# Binding a NifU C-terminal domain

A phenylalanine at the start of a helix marks this site, with aliphatic side chains and polar strand residues nearby. The target is a NifU C-terminal domain-containing protein of the NIF FeS cluster assembly system, from the Terrabacteria group.

Target sequence: MLLGMFEEPRIHRVEVSFVGTPPARRVERASGVSEVVIEGSTLRCLVCGSFQPFIEALGGHEVVDLTSVPVLSPARRTSPPVPRSGGDDDT

Starting design, a 94-residue minibinder: MSNKEFKKYAMREADYFLDIAEEFMREAPDDPKLVRQLKTLYSIVKAFRAKVTRMPDSENNKYEERRIEAEMEFFQQILEEFREEIEEELAEAQ

Predicted starting complex, target first:
Amino acid sequence: MLLGMFEEPRIHRVEVSFVGTPPARRVERASGVSEVVIEGSTLRCLVCGSFQPFIEALGGHEVVDLTSVPVLSPARRTSPPVPRSGGDDDT
Amino acid sequence: MSNKEFKKYAMREADYFLDIAEEFMREAPDDPKLVRQLKTLYSIVKAFRAKVTRMPDSENNKYEERRIEAEMEFFQQILEEFREEIEEELAEAQ
């Protein structure tokens, strides 16, 4: 049984529609948020990891709709394996 | 699972999320920043319930079901994060 399960951080594509002007600056500053786009009363972005910083950035704004879908991109699975050489450094 | 059975499940989950969000606002510590965040969370959960309510009862739409499932996972995660924060602040405020 594997003791630890080290999964990559979840990335979600989030789209939020607001009653008024989206808080673009606060969202752009939020931890884990990237690729912020504003179109009228709609804000789109990527959220990596915890959603709490994103929700904090929306504080005081009334939301009409939110959609969230996971990003299905295979992470950097092609990264070179760390123990590629078999760990013969001890000698 | 039929589309009608899925909608029934999603409605039950949406009502549960809304109940939690309302309880958070009632129990929140005297922290204006946190209260503002919880009001936003409530608005988002309310919008989600409205979306689920609008789902067709009789049409099989697996794409929409997958989107709703992803949003339910989002709500489960964020509600747990806020619950932990509220409990921590309440413990500190004694």

All structures and binding effects here are model predictions, so experiments could tell a different story. Each variant is compared with the parent, the best design so far. Substitutions are always in the binder.

## Around the target helix and away from it

Problem: What does E81F, in helix 3, do to binding?

Solution: It is predicted to be harmless, and the parent stays. Glutamate packs and hydrogen-bonds with target S50, whereas phenylalanine rests on target Q52. Elsewhere, binder F74 gains target I55, binder T40 bonds to the target H61 backbone, and binder F82 leaves Q52. Gains and losses may cancel.

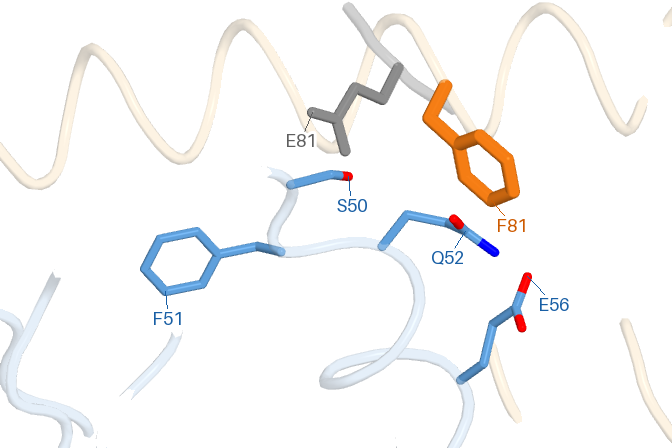
E81F near target S50, F51, Q52 and E56, with the old side chain gray, the new one orange and target residues blue. Each close-up shows one of several predicted models, with close polar atoms joined by dashes; the description keeps to bonds found in a majority of the models.

Problem: How does T40L, in helix 2, fare?

Solution: The prediction is a harmless change, which is not kept. Leucine retains threonine's contact with target L58 and reaches target V63. However, binder I44 loses V63 and binder K51 loses its bond to the target L66 backbone, perhaps offsetting the gain.

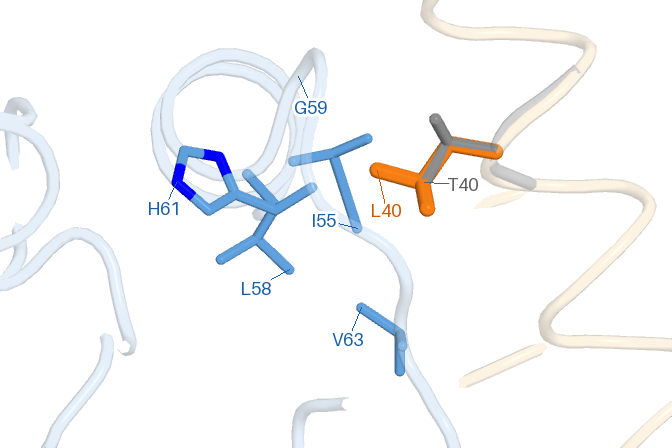
T40L near target L58, G59 and V63, with the old binder laid onto the new pose.

Problem: What follows from R36M, also in helix 2?

Solution: This substitution is predicted to be harmless, leaving the parent in place. Both side chains lie against target G59, suggesting that the contact needs no positive charge.

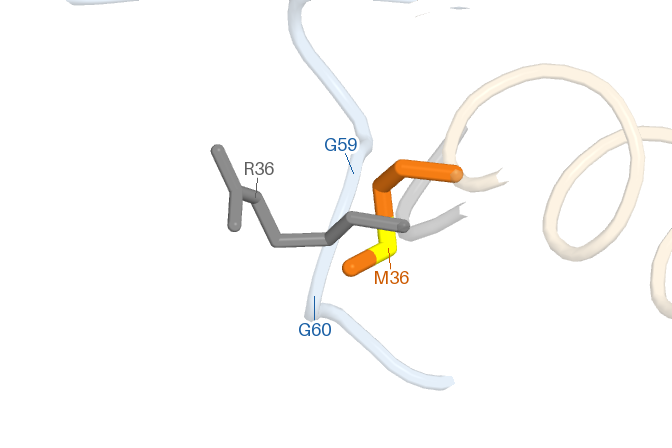
R36M beside target G59 and G60.

Problem: What is the effect of F17R, in helix 1?

Solution: It is modelled as harmless and is not adopted. Neither residue touches the target consistently, which may explain why such different chemistry is tolerated.

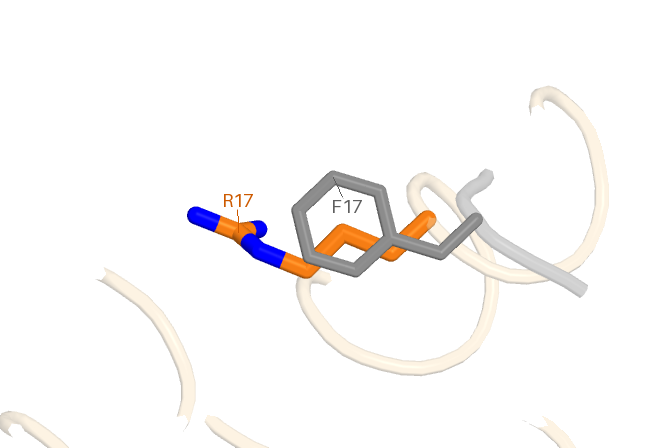
F17R, with no target residue close enough to draw.

## The target faces opposite helix 3

Problem: How does E71S affect the design?

Solution: It is predicted to be very helpful, and this variant becomes the parent. Glutamate only leans on target T67, while serine hydrogen-bonds to the target S68 backbone. A short hydroxyl side chain plausibly fits this strand better than a long, charged one. Binder T40 also gains target G59, although binder K51 loses its bond to the target L66 backbone.

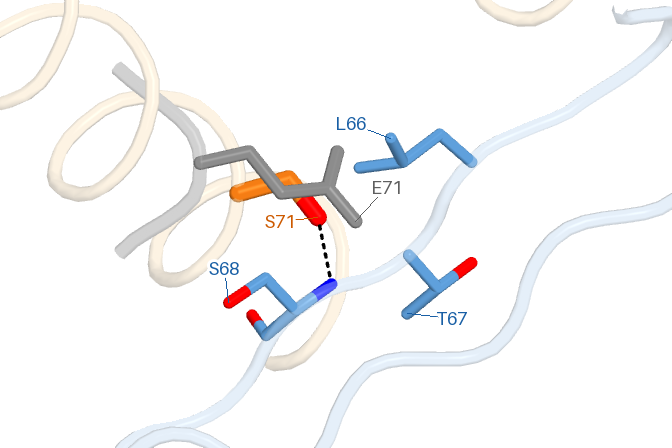
E71S beside target L66, T67 and S68.

Problem: What happens with I78E?

Solution: The substitution is predicted to be harmful and is discarded. Isoleucine covers target F51 and I55, but glutamate keeps only F51. Binder E81 also trades its contacts with target S50 and the F51 backbone for a salt bridge with target R10. A charge probably suits this hydrophobic patch poorly.

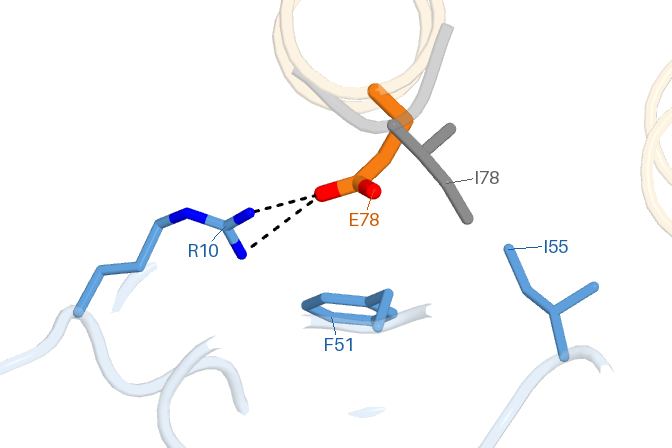
I78E with target R10, F51 and I55.

Problem: What does shortening the amide through Q77N do?

Solution: The predicted effect is harmful, so glutamine stays. In this parent it hydrogen-bonds to target H12. Asparagine, one methylene shorter, has no lasting target contact and apparently cannot span the gap.

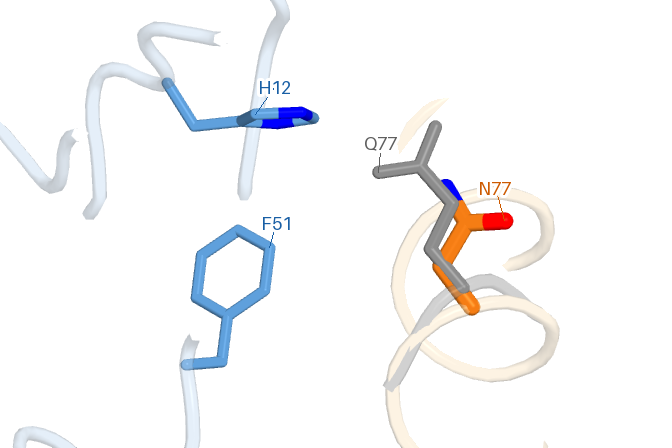
Q77N near target H12 and F51.

Problem: How does E81M compare with the parent?

Solution: It is predicted to be harmful and is dropped. Methionine lies against target S50, F51 and Q52 but lacks glutamate's hydrogen bonds to S50 and the F51 backbone. Those bonds may matter, yet phenylalanine is tolerated here in the earlier parent, so they cannot be the whole explanation.

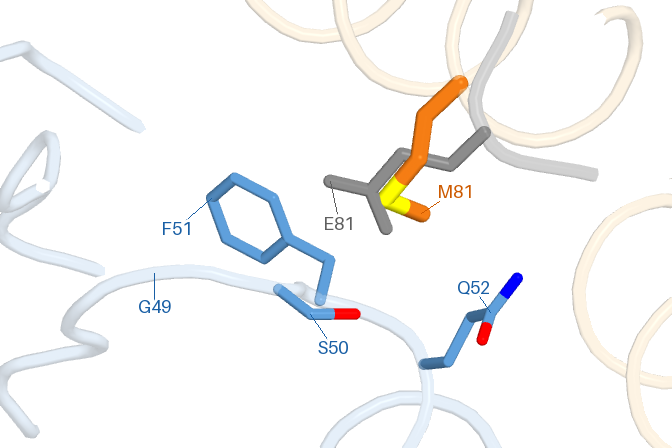
E81M beside target G49, S50, F51 and Q52.

Problem: What comes of F75G?

Solution: Glycine here is computed to be harmful, and the parent stands. Phenylalanine only grazes target L66, glycine has no regular contact, and binder T40 loses target G59. These small losses explain little, and the ring may instead support the binder's own fold.

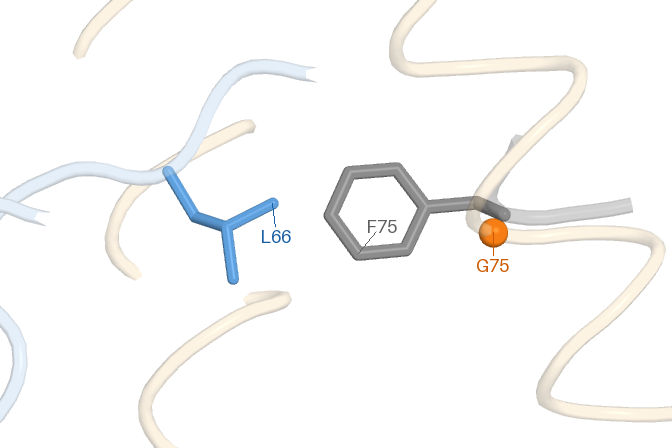
F75G near target L66.

Problem: And what comes of A70G?

Solution: It is predicted to be helpful and is carried forward. Alanine rests on target V69, whereas glycine brushes target H12, S68, V69 and P70. Binder F74 gains target I55, and binder Q77 gains target F51 and a bond to the G49 backbone, though binder A47 loses target V64. Removing the methyl group may let helix 3 settle more favorably.

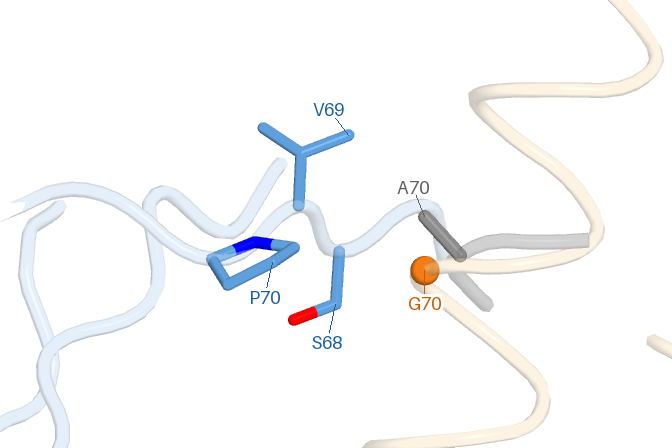
A70G beside target S68, V69 and P70.

Problem: What is the result of Q77T?

Solution: Threonine is predicted to be harmless but is not retained. Glutamine now packs against target R10 and F51 and bonds to R10 and the G49 backbone. Threonine keeps only F51, while binder R67 gains target V69 and binder E85 bonds to target Q52. Unlike asparagine in the earlier parent, it still touches the target, which may be enough.

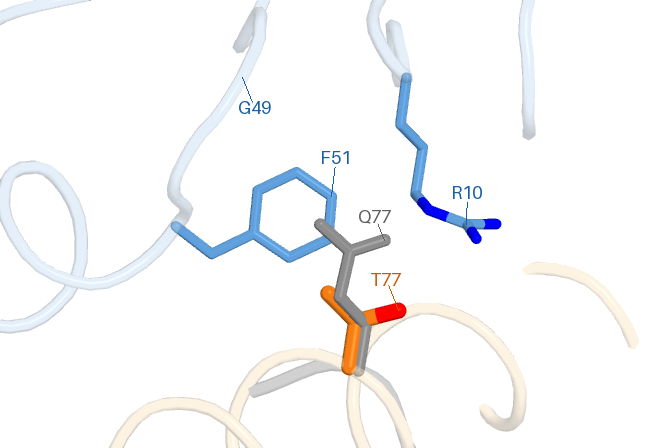
Q77T with target R10, G49 and F51.

Problem: How does R67M perform?

Solution: The model finds it harmful, so arginine remains. Both residues lie against target T67, but only arginine forms a salt bridge with target E15. Losing that charge pair is the likely cost, and binder T40 also leaves target G59.

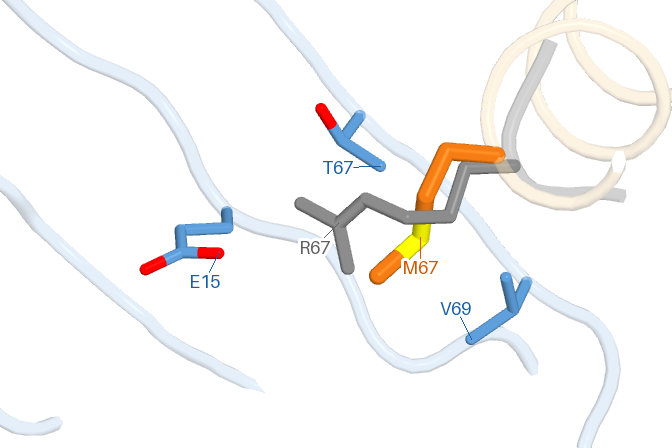
R67M with target E15, T67 and V69.

Problem: What does E73Q do?

Solution: This variant is predicted to be helpful and becomes the parent. Glutamate packs against target H12, while glutamine only skims H12 and P70. Binder E85 gains a hydrogen bond to target Q52. The local contacts do not explain the gain, though removing a negative charge may suit this acidic target.

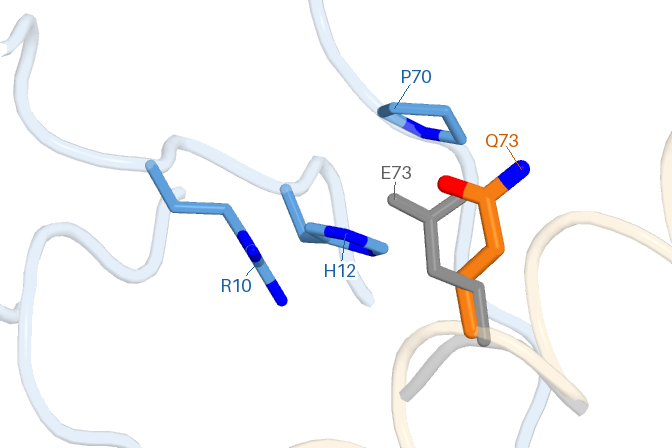
E73Q near target R10, H12 and P70.

Problem: What about Q73Y at the same position?

Solution: Tyrosine is predicted to be harmful, and glutamine is kept. The ring packs against target H12 and its hydroxyl bonds to target R10. Yet binder K51 loses its bonds to target T67 and the L66 backbone, and binder F74 loses target I55. The added bulk may shift the binder at the expense of more useful contacts.

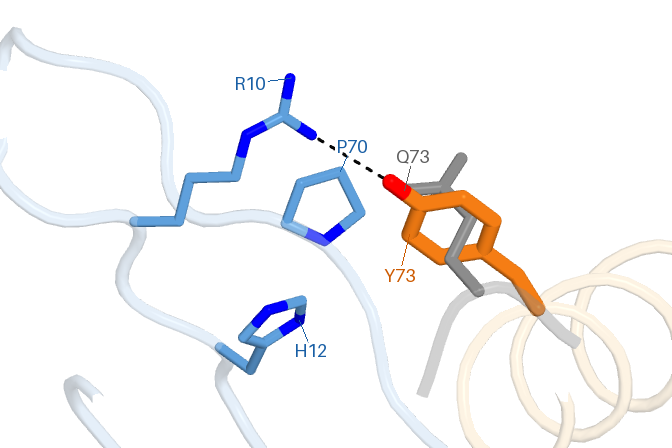
Q73Y near target R10, H12 and P70.

## Helix 2 and the scaffold

Problem: How does A47V, in helix 2, fare?

Solution: A helpful effect is predicted, making this the new parent. Alanine sits at the edge of contact with target V63, V64 and D65, while valine packs against V64 and D65. Its extra methyl groups seem to fill a gap beside the strand.

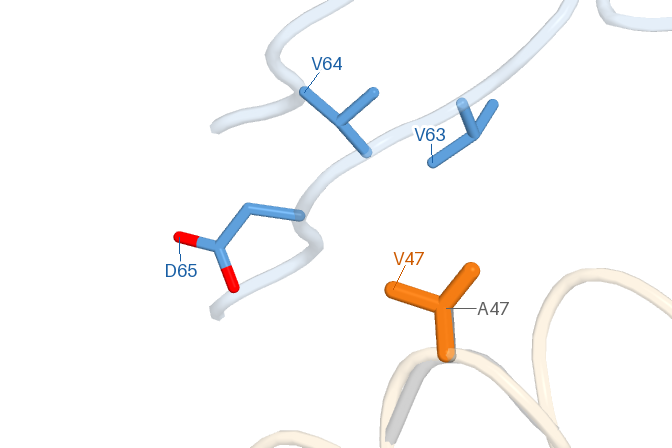
A47V beside target V63, V64 and D65, with the old binder laid onto the new pose.

Problem: What does S43L do one turn away?

Solution: It is predicted to be harmless, and the parent is unchanged. Serine bonds to the target V63 backbone in the starting design but has no persistent contact in this parent. Leucine finds none either, so there seems little to gain or lose.

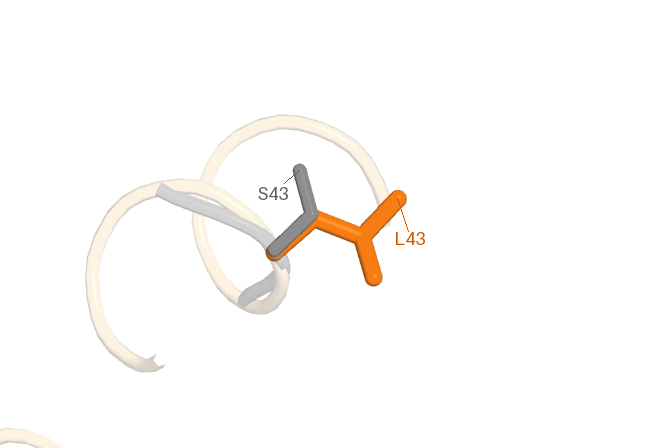
S43L, with the old binder laid onto the new pose and no target residue close enough to draw.

Problem: What is the effect of F6A, in helix 1?

Solution: It is predicted to be harmful and is rejected. Neither residue has a stable target contact, yet the interface rearranges. Binder F74 swaps target I55 for H12, binder I78 loses target Q52, and binder E81 loses packing with target F51. New contacts from binder Q37 to target Q52 and binder F75 to target L66 apparently fail to compensate. The ring may help hold the helices in position.

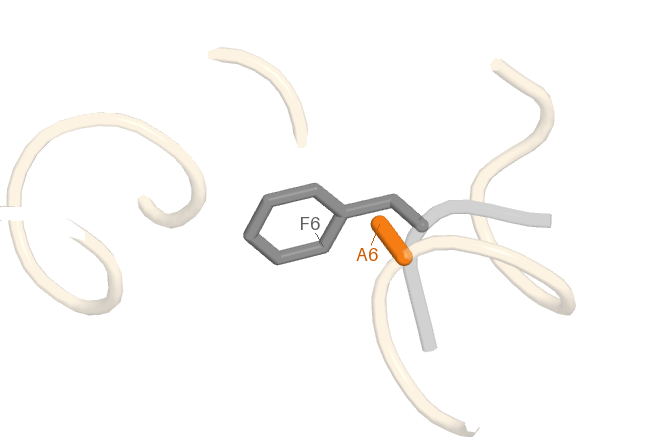
F6A, with no target residue close enough to draw.

## What the target wants

The best design carries E71S, A70G, E73Q and A47V. Its predicted binding is far better than that of the start, and its interface is modelled with confidence.

Final design: MSNKEFKKYAMREADYFLDIAEEFMREAPDDPKLVRQLKTLYSIVKVFRAKVTRMPDSENNKYEERRIEGSMQFFQQILEEFREEIEEELAEAQ

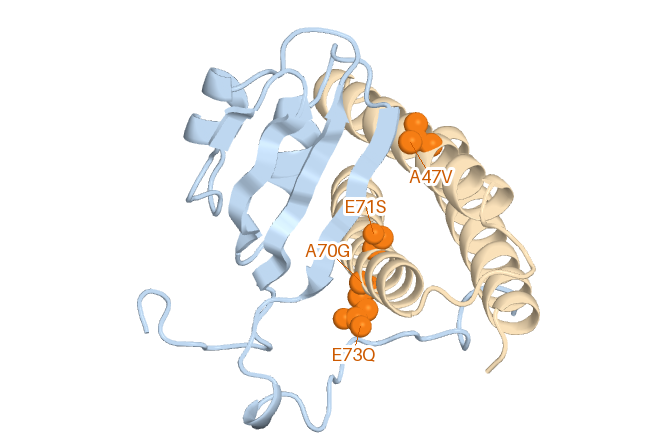
The final complex, with the target pale blue, the binder pale orange and side chains that differ from the start as orange spheres.

The predictions favor a hydrophobic center, with binder F74, I78 and F82 covering the patch around target F51 and I55, and binder T40 and I44 meeting target L58, V63 and L66. Along the target strand they favor valine at binder position 47, glycine at 70 and serine at 71, which bonds to the target S68 backbone.

Polar residues complete the rim. Binder K51 pairs with target D65, binder R67 with target E15, and binder Q37 with target E56, while binder E81 and E85 hydrogen-bond around target S50 and Q52. Glutamine is preferred at binder position 73, and glutamine or threonine serves at 77.

The predictions argue against glutamate at binder positions 71 and 78, methionine at 67 or 81, asparagine at 77 and tyrosine at 73. They also discourage stripping the rings from binder F6 and F75, even though these have little or no contact with the target.